A nanobody against a tetratricopeptide repeat domain protein

The surface that the binder covered was mostly helical, with aromatic and aliphatic side chains on one side and a row of glutamates on the other. It belonged to a tetratricopeptide repeat domain protein from Cytophagales, and the binder was a 115-residue nanobody.

Target sequence: MFTLKVRLLLGTAALLATVFSLFYQNYPSTILYIACIAVLVVGYYRNGTVWLALQQLRRQKYDKANEYLSEIKQPERLAKSQKGYYYFIKAFVAMSKDDIHTAETMFNQALEFGVRTQNNEALVYLHLADIKVVHKDKAAAEAYLQKLQALKYRANLQSFINEVNEGVAEL

Starting nanobody: QVQLQESGGGLVQPGGSLRLSCAASGSISDIRALGWYRQPPGKQREWVATITKKGKIHYADSVKGRFAISRDNAKNTVYLQMNDLKPEDTAVYYCNARTLVGESWGQGTQVTVSS

Modelled complex:
Amino acid sequence: MFTLKVRLLLGTAALLATVFSLFYQNYPSTILYIACIAVLVVGYYRNGTVWLALQQLRRQKYDKANEYLSEIKQPERLAKSQKGYYYFIKAFVAMSKDDIHTAETMFNQALEFGVRTQNNEALVYLHLADIKVVHKDKAAAEAYLQKLQALKYRANLQSFINEVNEGVAEL
Amino acid sequence: QVQLQESGGGLVQPGGSLRLSCAASGSISDIRALGWYRQPPGKQREWVATITKKGKIHYADSVKGRFAISRDNAKNTVYLQMNDLKPEDTAVYYCNARTLVGESWGQGTQVTVSS
């Protein structure tokens, strides 16, 4: 995945090469350069920088993840699964800034469009349950934990599951 | 990344006490909860205690009243005071740090409760 700056640089180079190859009537090279431009354009609209932002989220670099997301000018053009991860990452950026209301909204949007792995879906339910514990809504927290139990998730969520379960028990 | 280093393990007689320490370093601001787990010989790792960033404390039923978890924010260190130790408390004790997206583990410290 390339940043916006790298994509612009590559796109400019491909455009110049296309013009140059047309000027010299080198049609096989012109077709190749047009194909490269098409790949860059399709890659931008289908994939965007969401994958790069997700890598930064995994490294817990929330500000940098948000920088990558800000490079997406038209998030509505993202593929459905990419939209799910766009909101997933936005939710964690909001959580890192203690903006619980925005985080809850973004987590719900992530579920609506879907996240690819059951582990990421489980992580969303855990955070939503924890938010409901903070708001003392026991029934909603339990509903999210029940949805979590239907998923296969990695053992690395167990400490958070324990924490939320104890929080619910104290309501 | 969060790095965790445990210390304070050892050999102790039944009824004795030990205090485990876990120093956190690296991306400490990312930590949302600190806790202790243990893995008894031939068994799966089990949860022992958790202290959250906001100070909420939770214990497993098997250790309530005997173990106490605490935190020193100035030293970025979590402690586990283990009192009235029993042979079934023998295990490798692991420090755990929970973040928004995952968790980190220490390398573990051996606690042996034996005559």

Every structure and binding outcome here was computed, and none was measured. Numbering runs sequentially along each chain, with no antibody scheme. Mutations were always in the binder, and each variant was built from and compared with the parent, the best design up to that point.

1. The first variant was K56→T + E103→S. In CDR2, K56 had formed a salt bridge with target E170, while E103 in CDR3 had rested on target N156 and hydrogen-bonded to S159. As a result of the pair, predicted affinity decreased. T56 lay against target E166, S103 kept only the N156 contact, and binder H58 lost its hydrogen bond to E170. The shorter side chains probably could not reach the old polar partners, though either mutation might have been responsible.

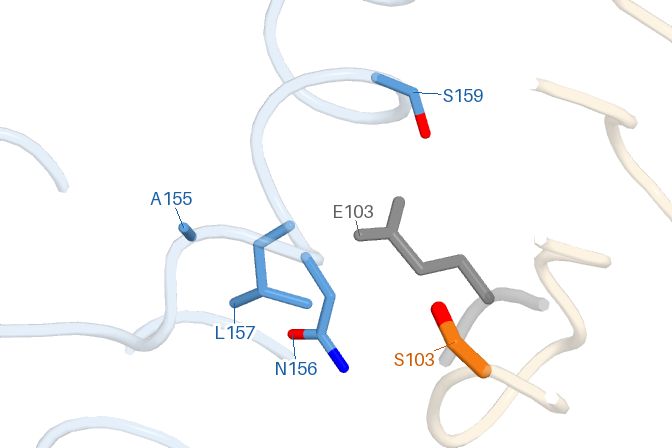
E103→S beside target N156 and S159, with the old side chain in gray, the new one in orange and target residues in blue. Throughout, dashed lines are the polar contacts of just the one model drawn; a bond that most other predictions lack is treated as absent in the text.

2. Next came V101→I + G102→D in CDR3. V101 had sat against target L57, Q60 and F92, and G102 had only grazed N156. Introducing the pair raised predicted affinity, and this variant became the parent. I101 kept the valine's contacts and added target R58 and L123, while D102 merely brushed Q60. The extra carbon may have filled a largely nonpolar hollow more fully, but the two contributions were not separated.

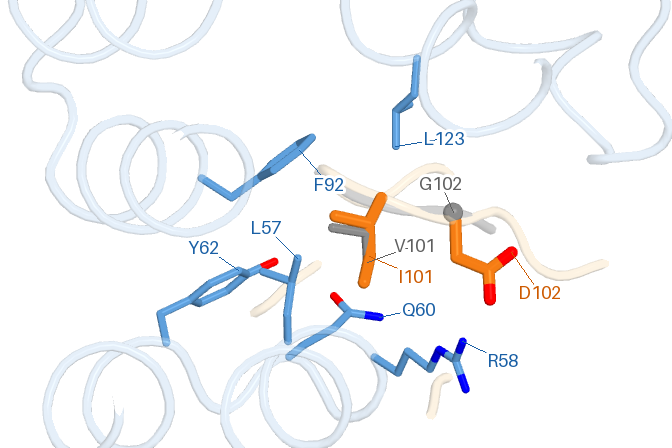
V101→I + G102→D with target L57, R58, Q60, F92 and L123.

3. In A33→L + L100→Y, the CDR1 alanine had scarcely met target E163. The CDR3 leucine had nestled among target Y62, F92, M95, S96 and H127, with a backbone hydrogen bond to H127. The variant was predicted to be a much weaker binder. L33 reached E163, but Y100 lost Y62 and S96. Binder R32 switched from target D98 to D130, and binder R98 lost its salt bridge to E163. The added bulk may have shifted the loops.

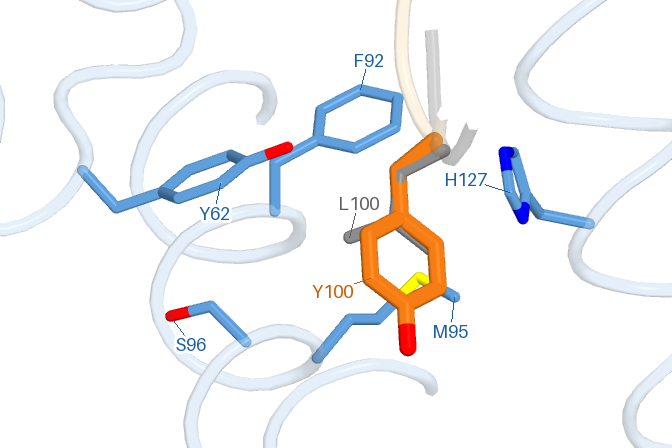
L100→Y among target Y62, F92, M95, S96 and H127.

4. R98→V + I101→M altered two CDR3 residues. R98 had lain on target F160 and paired with E163, and I101 had touched target L57, R58, Q60, F92 and L123. The prediction classed this mutant as strongly affinity-reducing. V98 touched S159 and F160 but could form no salt bridge, and M101 lost R58 and Q60. The binder's framework residues Y37 and W47 also lost contacts. The missing charge was a plausible cause, though not an isolated one.

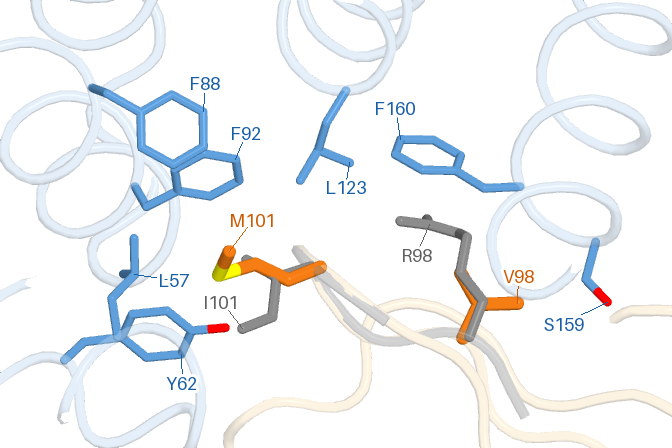
R98→V + I101→M with target L57, F92, L123, S159 and F160.

5. N96→R + I101→N replaced a CDR3 asparagine that had hydrogen-bonded to target S159, along with the isoleucine in the hollow by L57, F92 and L123. With these mutations, predicted affinity fell sharply. R96 kept the S159 bond and added one to the backbone of target N156. N101 bonded to target Y62 and the L57 backbone but lost R58, Q60 and L123. The new hydrogen bonds may have been poor compensation for burying polar groups.

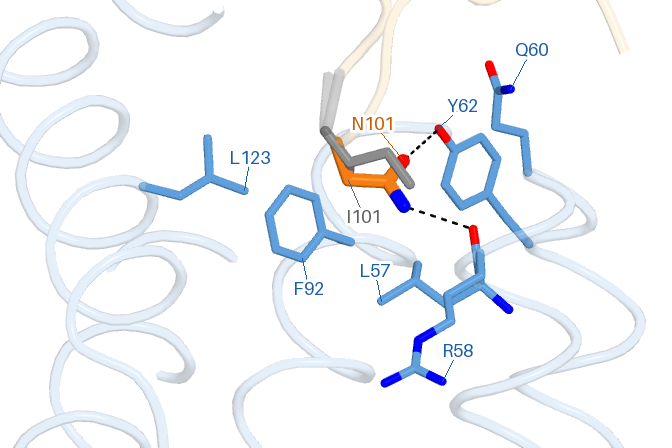
I101→N with target L57, Y62, F92 and L123.

6. E103→S was then made alone. In this parent, the glutamate had rested on target N156 and hydrogen-bonded to both the side chain and backbone of S159. Introducing serine lowered predicted affinity. S103 made just one hydrogen bond, to the N156 backbone, and binder I101 slipped away from target R58, Q60 and L123. A longer side chain reaching S159 seemed to help seat the loop.

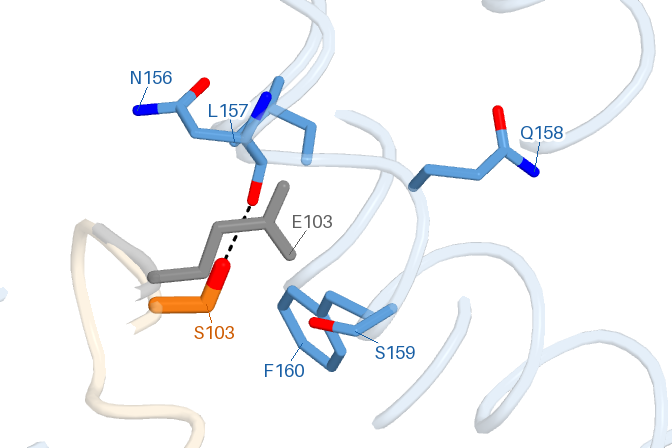
E103→S beside target N156 and S159.

7. I101→S exchanged the isoleucine that had contacted target L57, R58, Q60, F92 and L123. This variant was predicted to bind far more weakly than the parent. Serine only skimmed the hollow, and neighbouring binder L100 stopped packing against target H127. A new hydrogen bond from binder Y37 to the target S159 backbone did not compensate. This single mutation suggested that the hollow needed a substantial hydrocarbon surface.

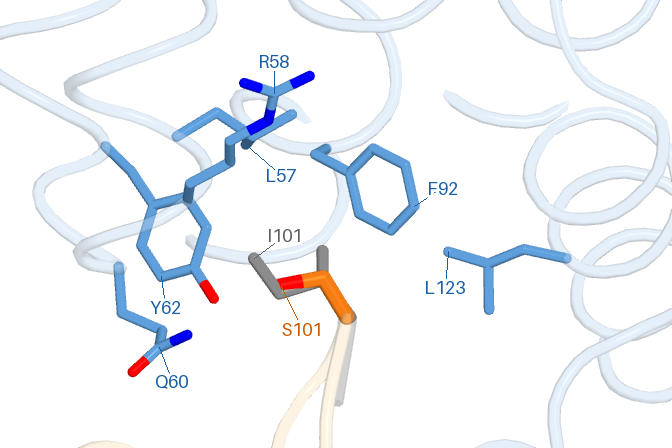
I101→S with target L57, R58, Q60, F92 and L123.

8. A33→R + T52→S changed a CDR1 and a CDR2 residue, each of which had only brushed target E163. The mutant was classed as affinity-reducing in the prediction. R33 formed salt bridges with target E163 and E166, while S52 made no lasting contact. Binder Y37 lost target S159, and binder W47 lost N162. Exposed salt bridges often gain little over contact with water, and these may not have repaid the lost framework packing.

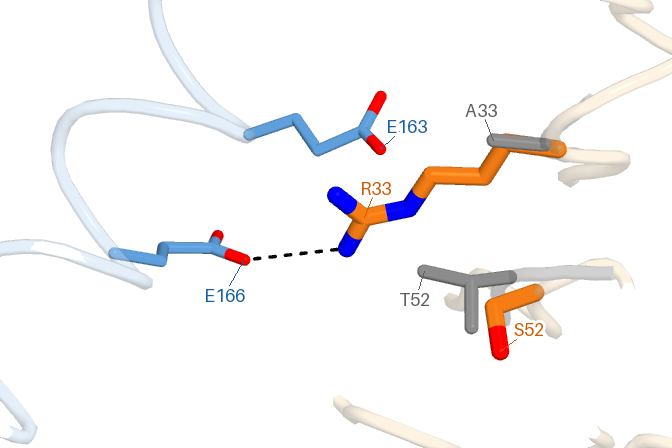
A33→R + T52→S near target E163 and E166.

9. R32→Y + R98→L replaced two arginines. R32 in CDR1 had paired with target D98, and binder R98 had paired with target E163 while lying on F160. Following these mutations, predicted affinity dropped steeply. The complex could not be modelled with confidence, so no new contacts could be assigned. Removing two positive charges that faced acidic partners was a reasonable explanation, but it remained an inference.

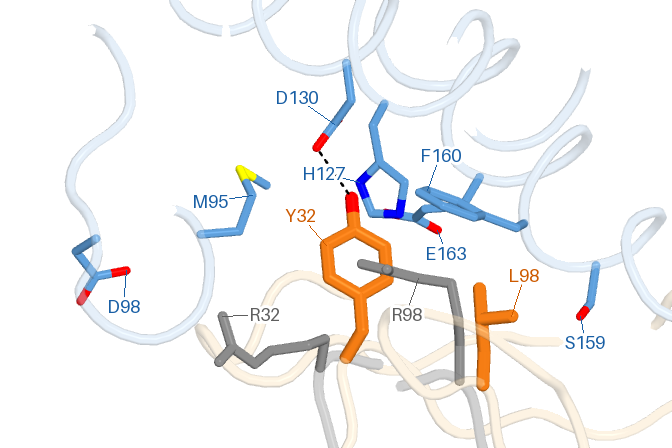
R32→Y + R98→L with target D98, F160 and E163.

10. R98→K + L100→I substituted close chemical relatives for the arginine at target F160 and E163 and the leucine in the pocket around target F92 and M95. Introducing them greatly lowered predicted affinity, and the binder's placement was uncertain. Lysine lacks arginine's flat guanidinium group, and isoleucine branches nearer the backbone than leucine. Either difference could have mattered, with no dependable contacts to decide between them.

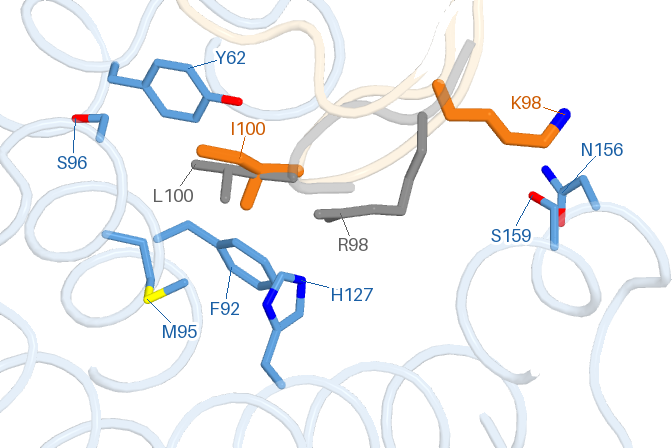
R98→K + L100→I with target Y62, F92, M95, H127 and S159.

11. R98→K + L100→R again changed the partner of target E163, and this time put a charge in place of the leucine enclosed by target Y62, F92, M95, S96 and H127. The variant was a far weaker binder by prediction, again without a reliable binding geometry. Burying a charge there would probably be costly, but the lysine shared with the previous variant could also have explained both results.

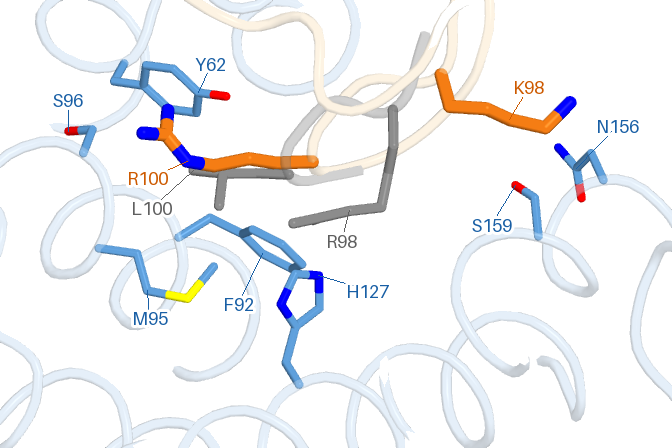
R98→K + L100→R with target Y62, F92, M95, S96 and H127.

12. D102→E lengthened a CDR3 residue that had made only glancing contact with target Q60. The prediction classed the mutant as roughly affinity-neutral, and the parent was kept. E102 reached far enough to hydrogen-bond to Q60. At the edge of an interface, such a bond may simply replace one to water.

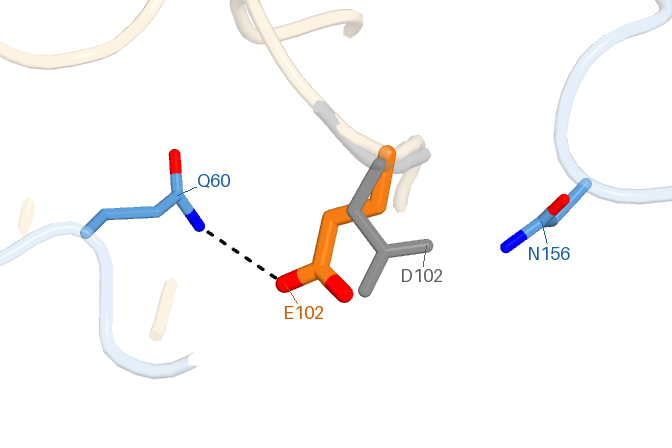
D102→E near target Q60 and N156.

13. L100→F + D102→N changed the leucine held by target Y62, F92, M95, S96 and H127, and the aspartate that had grazed Q60. As a result, predicted affinity decreased greatly. F100 retained all the leucine's contacts, N102 brushed target R58 and Q60, and binder R32 lost its salt bridge to target D98. These contacts did not readily explain so large a loss. Crowding by the ring was possible, as was an effect of removing the charge at 102.

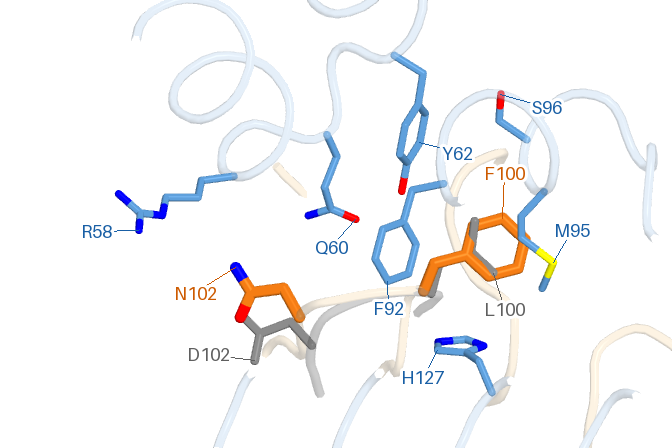
L100→F + D102→N with target Q60, Y62, F92, M95 and H127.

14. I101→R put a long, charged residue where isoleucine had met target L57, R58, Q60, F92 and L123. Introducing it left predicted affinity about the same, and isoleucine stayed in the parent. R101 still lay against L57, F92 and L123. Its hydrocarbon stem probably supplied the packing that serine could not, while its charged tip could remain near solvent.

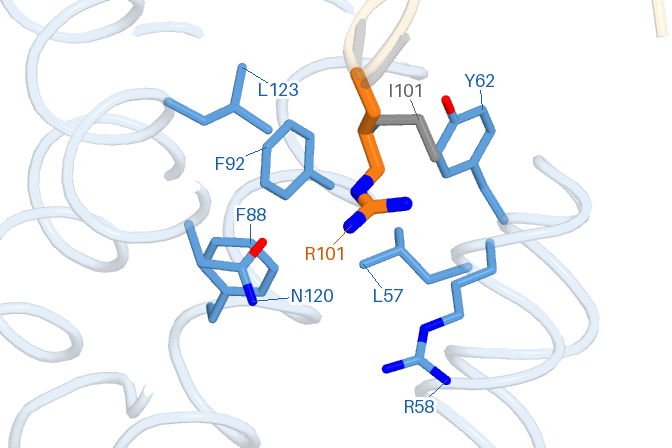
I101→R with target L57, R58, F92 and L123.

15. R32→A + T99→S trimmed the CDR1 arginine paired with target D98 and the CDR3 threonine that had touched and hydrogen-bonded to target Q60. The variant was predicted to be much the weaker binder. A32 made no persistent contact, S99 touched Q60 without the hydrogen bond, and binder I101 lost Q60. Two polar anchors around the CDR3 tip had gone together, and either might have been important.

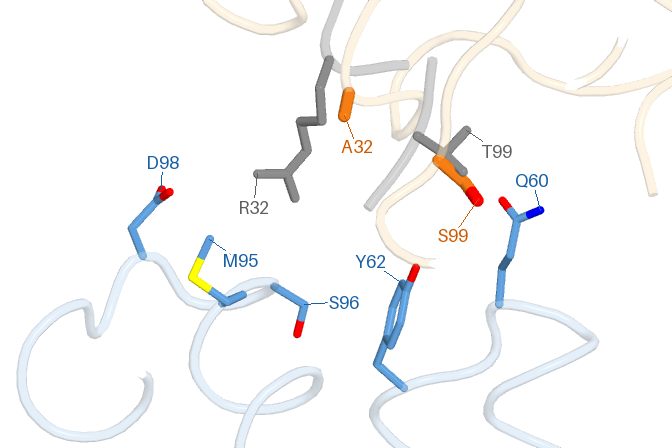
R32→A + T99→S with target Q60, S96 and D98.

16. H58→Y replaced a CDR2 histidine that had rested on target E166 and E170 and hydrogen-bonded to E170. The prediction classed this mutant as affinity-enhancing, and it became the parent. Y58 gave up the hydrogen bond but covered target G167 as well as both glutamates. Glycine leaves a shallow dip in a helix surface, which the larger ring probably fitted well.

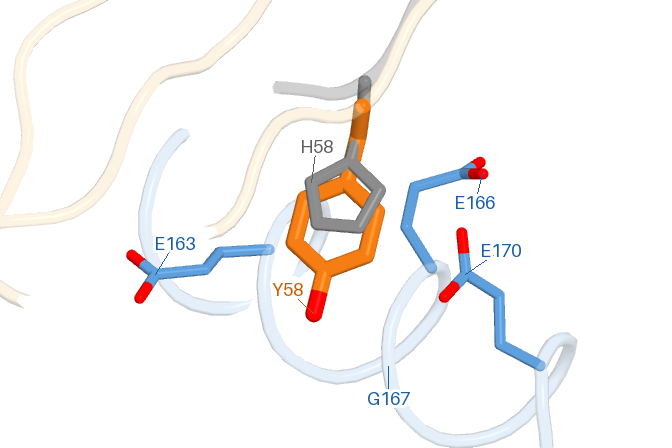
H58→Y against target E166, G167 and E170.

17. E103→Q removed the charge from the residue that had rested on target N156 and bonded twice to S159. With this mutation, predicted affinity held roughly steady, and the parent was retained. Q103 preserved those contacts and added a hydrogen bond to the backbone of target A155. Set beside the serine result, this suggested that reach and hydrogen bonding mattered more here than charge.

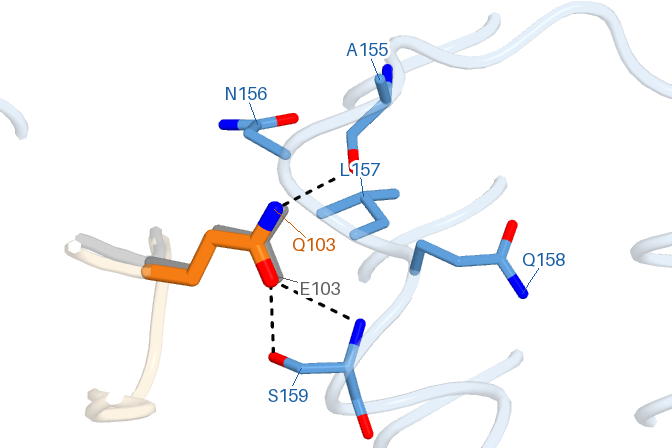
E103→Q with target A155, N156 and S159.

18. K56→R exchanged the CDR2 lysine that had formed a salt bridge with target E170. Introducing arginine kept predicted affinity about level, so the parent stood. R56 paired with target D130 and E163 instead of E170. With several acidic partners nearby, a flexible positive side chain could apparently trade one for another with little net effect.

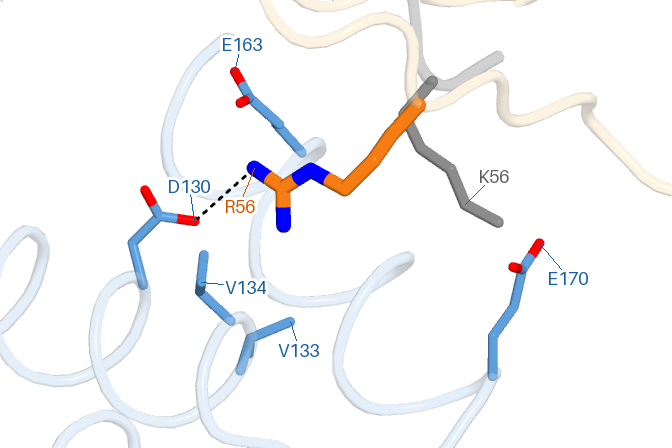
K56→R with target D130, E163 and E170.

The best design overall was variant 16, which carried H58→Y + V101→I + G102→D. Its interface was modelled with confidence, and it was predicted to bind far better than the starting nanobody.

Final nanobody: QVQLQESGGGLVQPGGSLRLSCAASGSISDIRALGWYRQPPGKQREWVATITKKGKIYYADSVKGRFAISRDNAKNTVYLQMNDLKPEDTAVYYCNARTLIDESWGQGTQVTVSS

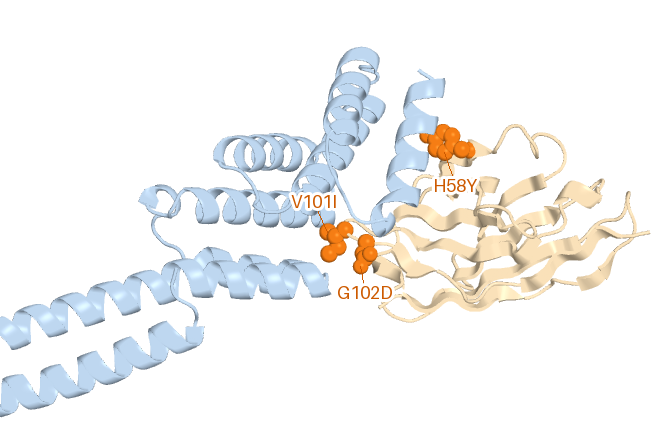
The whole final complex, with the target in pale blue, the binder in pale orange and the side chains that differ from the start as orange spheres.

For this target, the predictions favored an interface centred on CDR3. Binder L100 filled the pocket of target Y62, F92, M95, S96 and H127. Position 101 needed enough hydrocarbon to reach target F92 and L123, which isoleucine or an arginine stem supplied. Position 103 suited glutamate or glutamine, both long enough to bond to target S159. Position 102 accepted either acidic residue, and its aspartate bonded to target N156 in the final model.

Around that core, the predictions favored keeping binder R98 against target F160 and E163, binder R32 against target D98, and binder T99 against target Q60. Along the acidic helix, they preferred tyrosine at binder position 58 over target G167, accepted lysine or arginine at 56, and tended to favor designs that kept framework Y37 and W47 in contact.

The changes to avoid were small polar residues at 101 or 103, and extra salt bridges or hydrogen bonds gained at the expense of packing. Every variant that altered binder R32, R98 or L100 was predicted to bind far more weakly. Each also carried a second mutation, so those three residues looked worth preserving, although their individual contributions remained unresolved.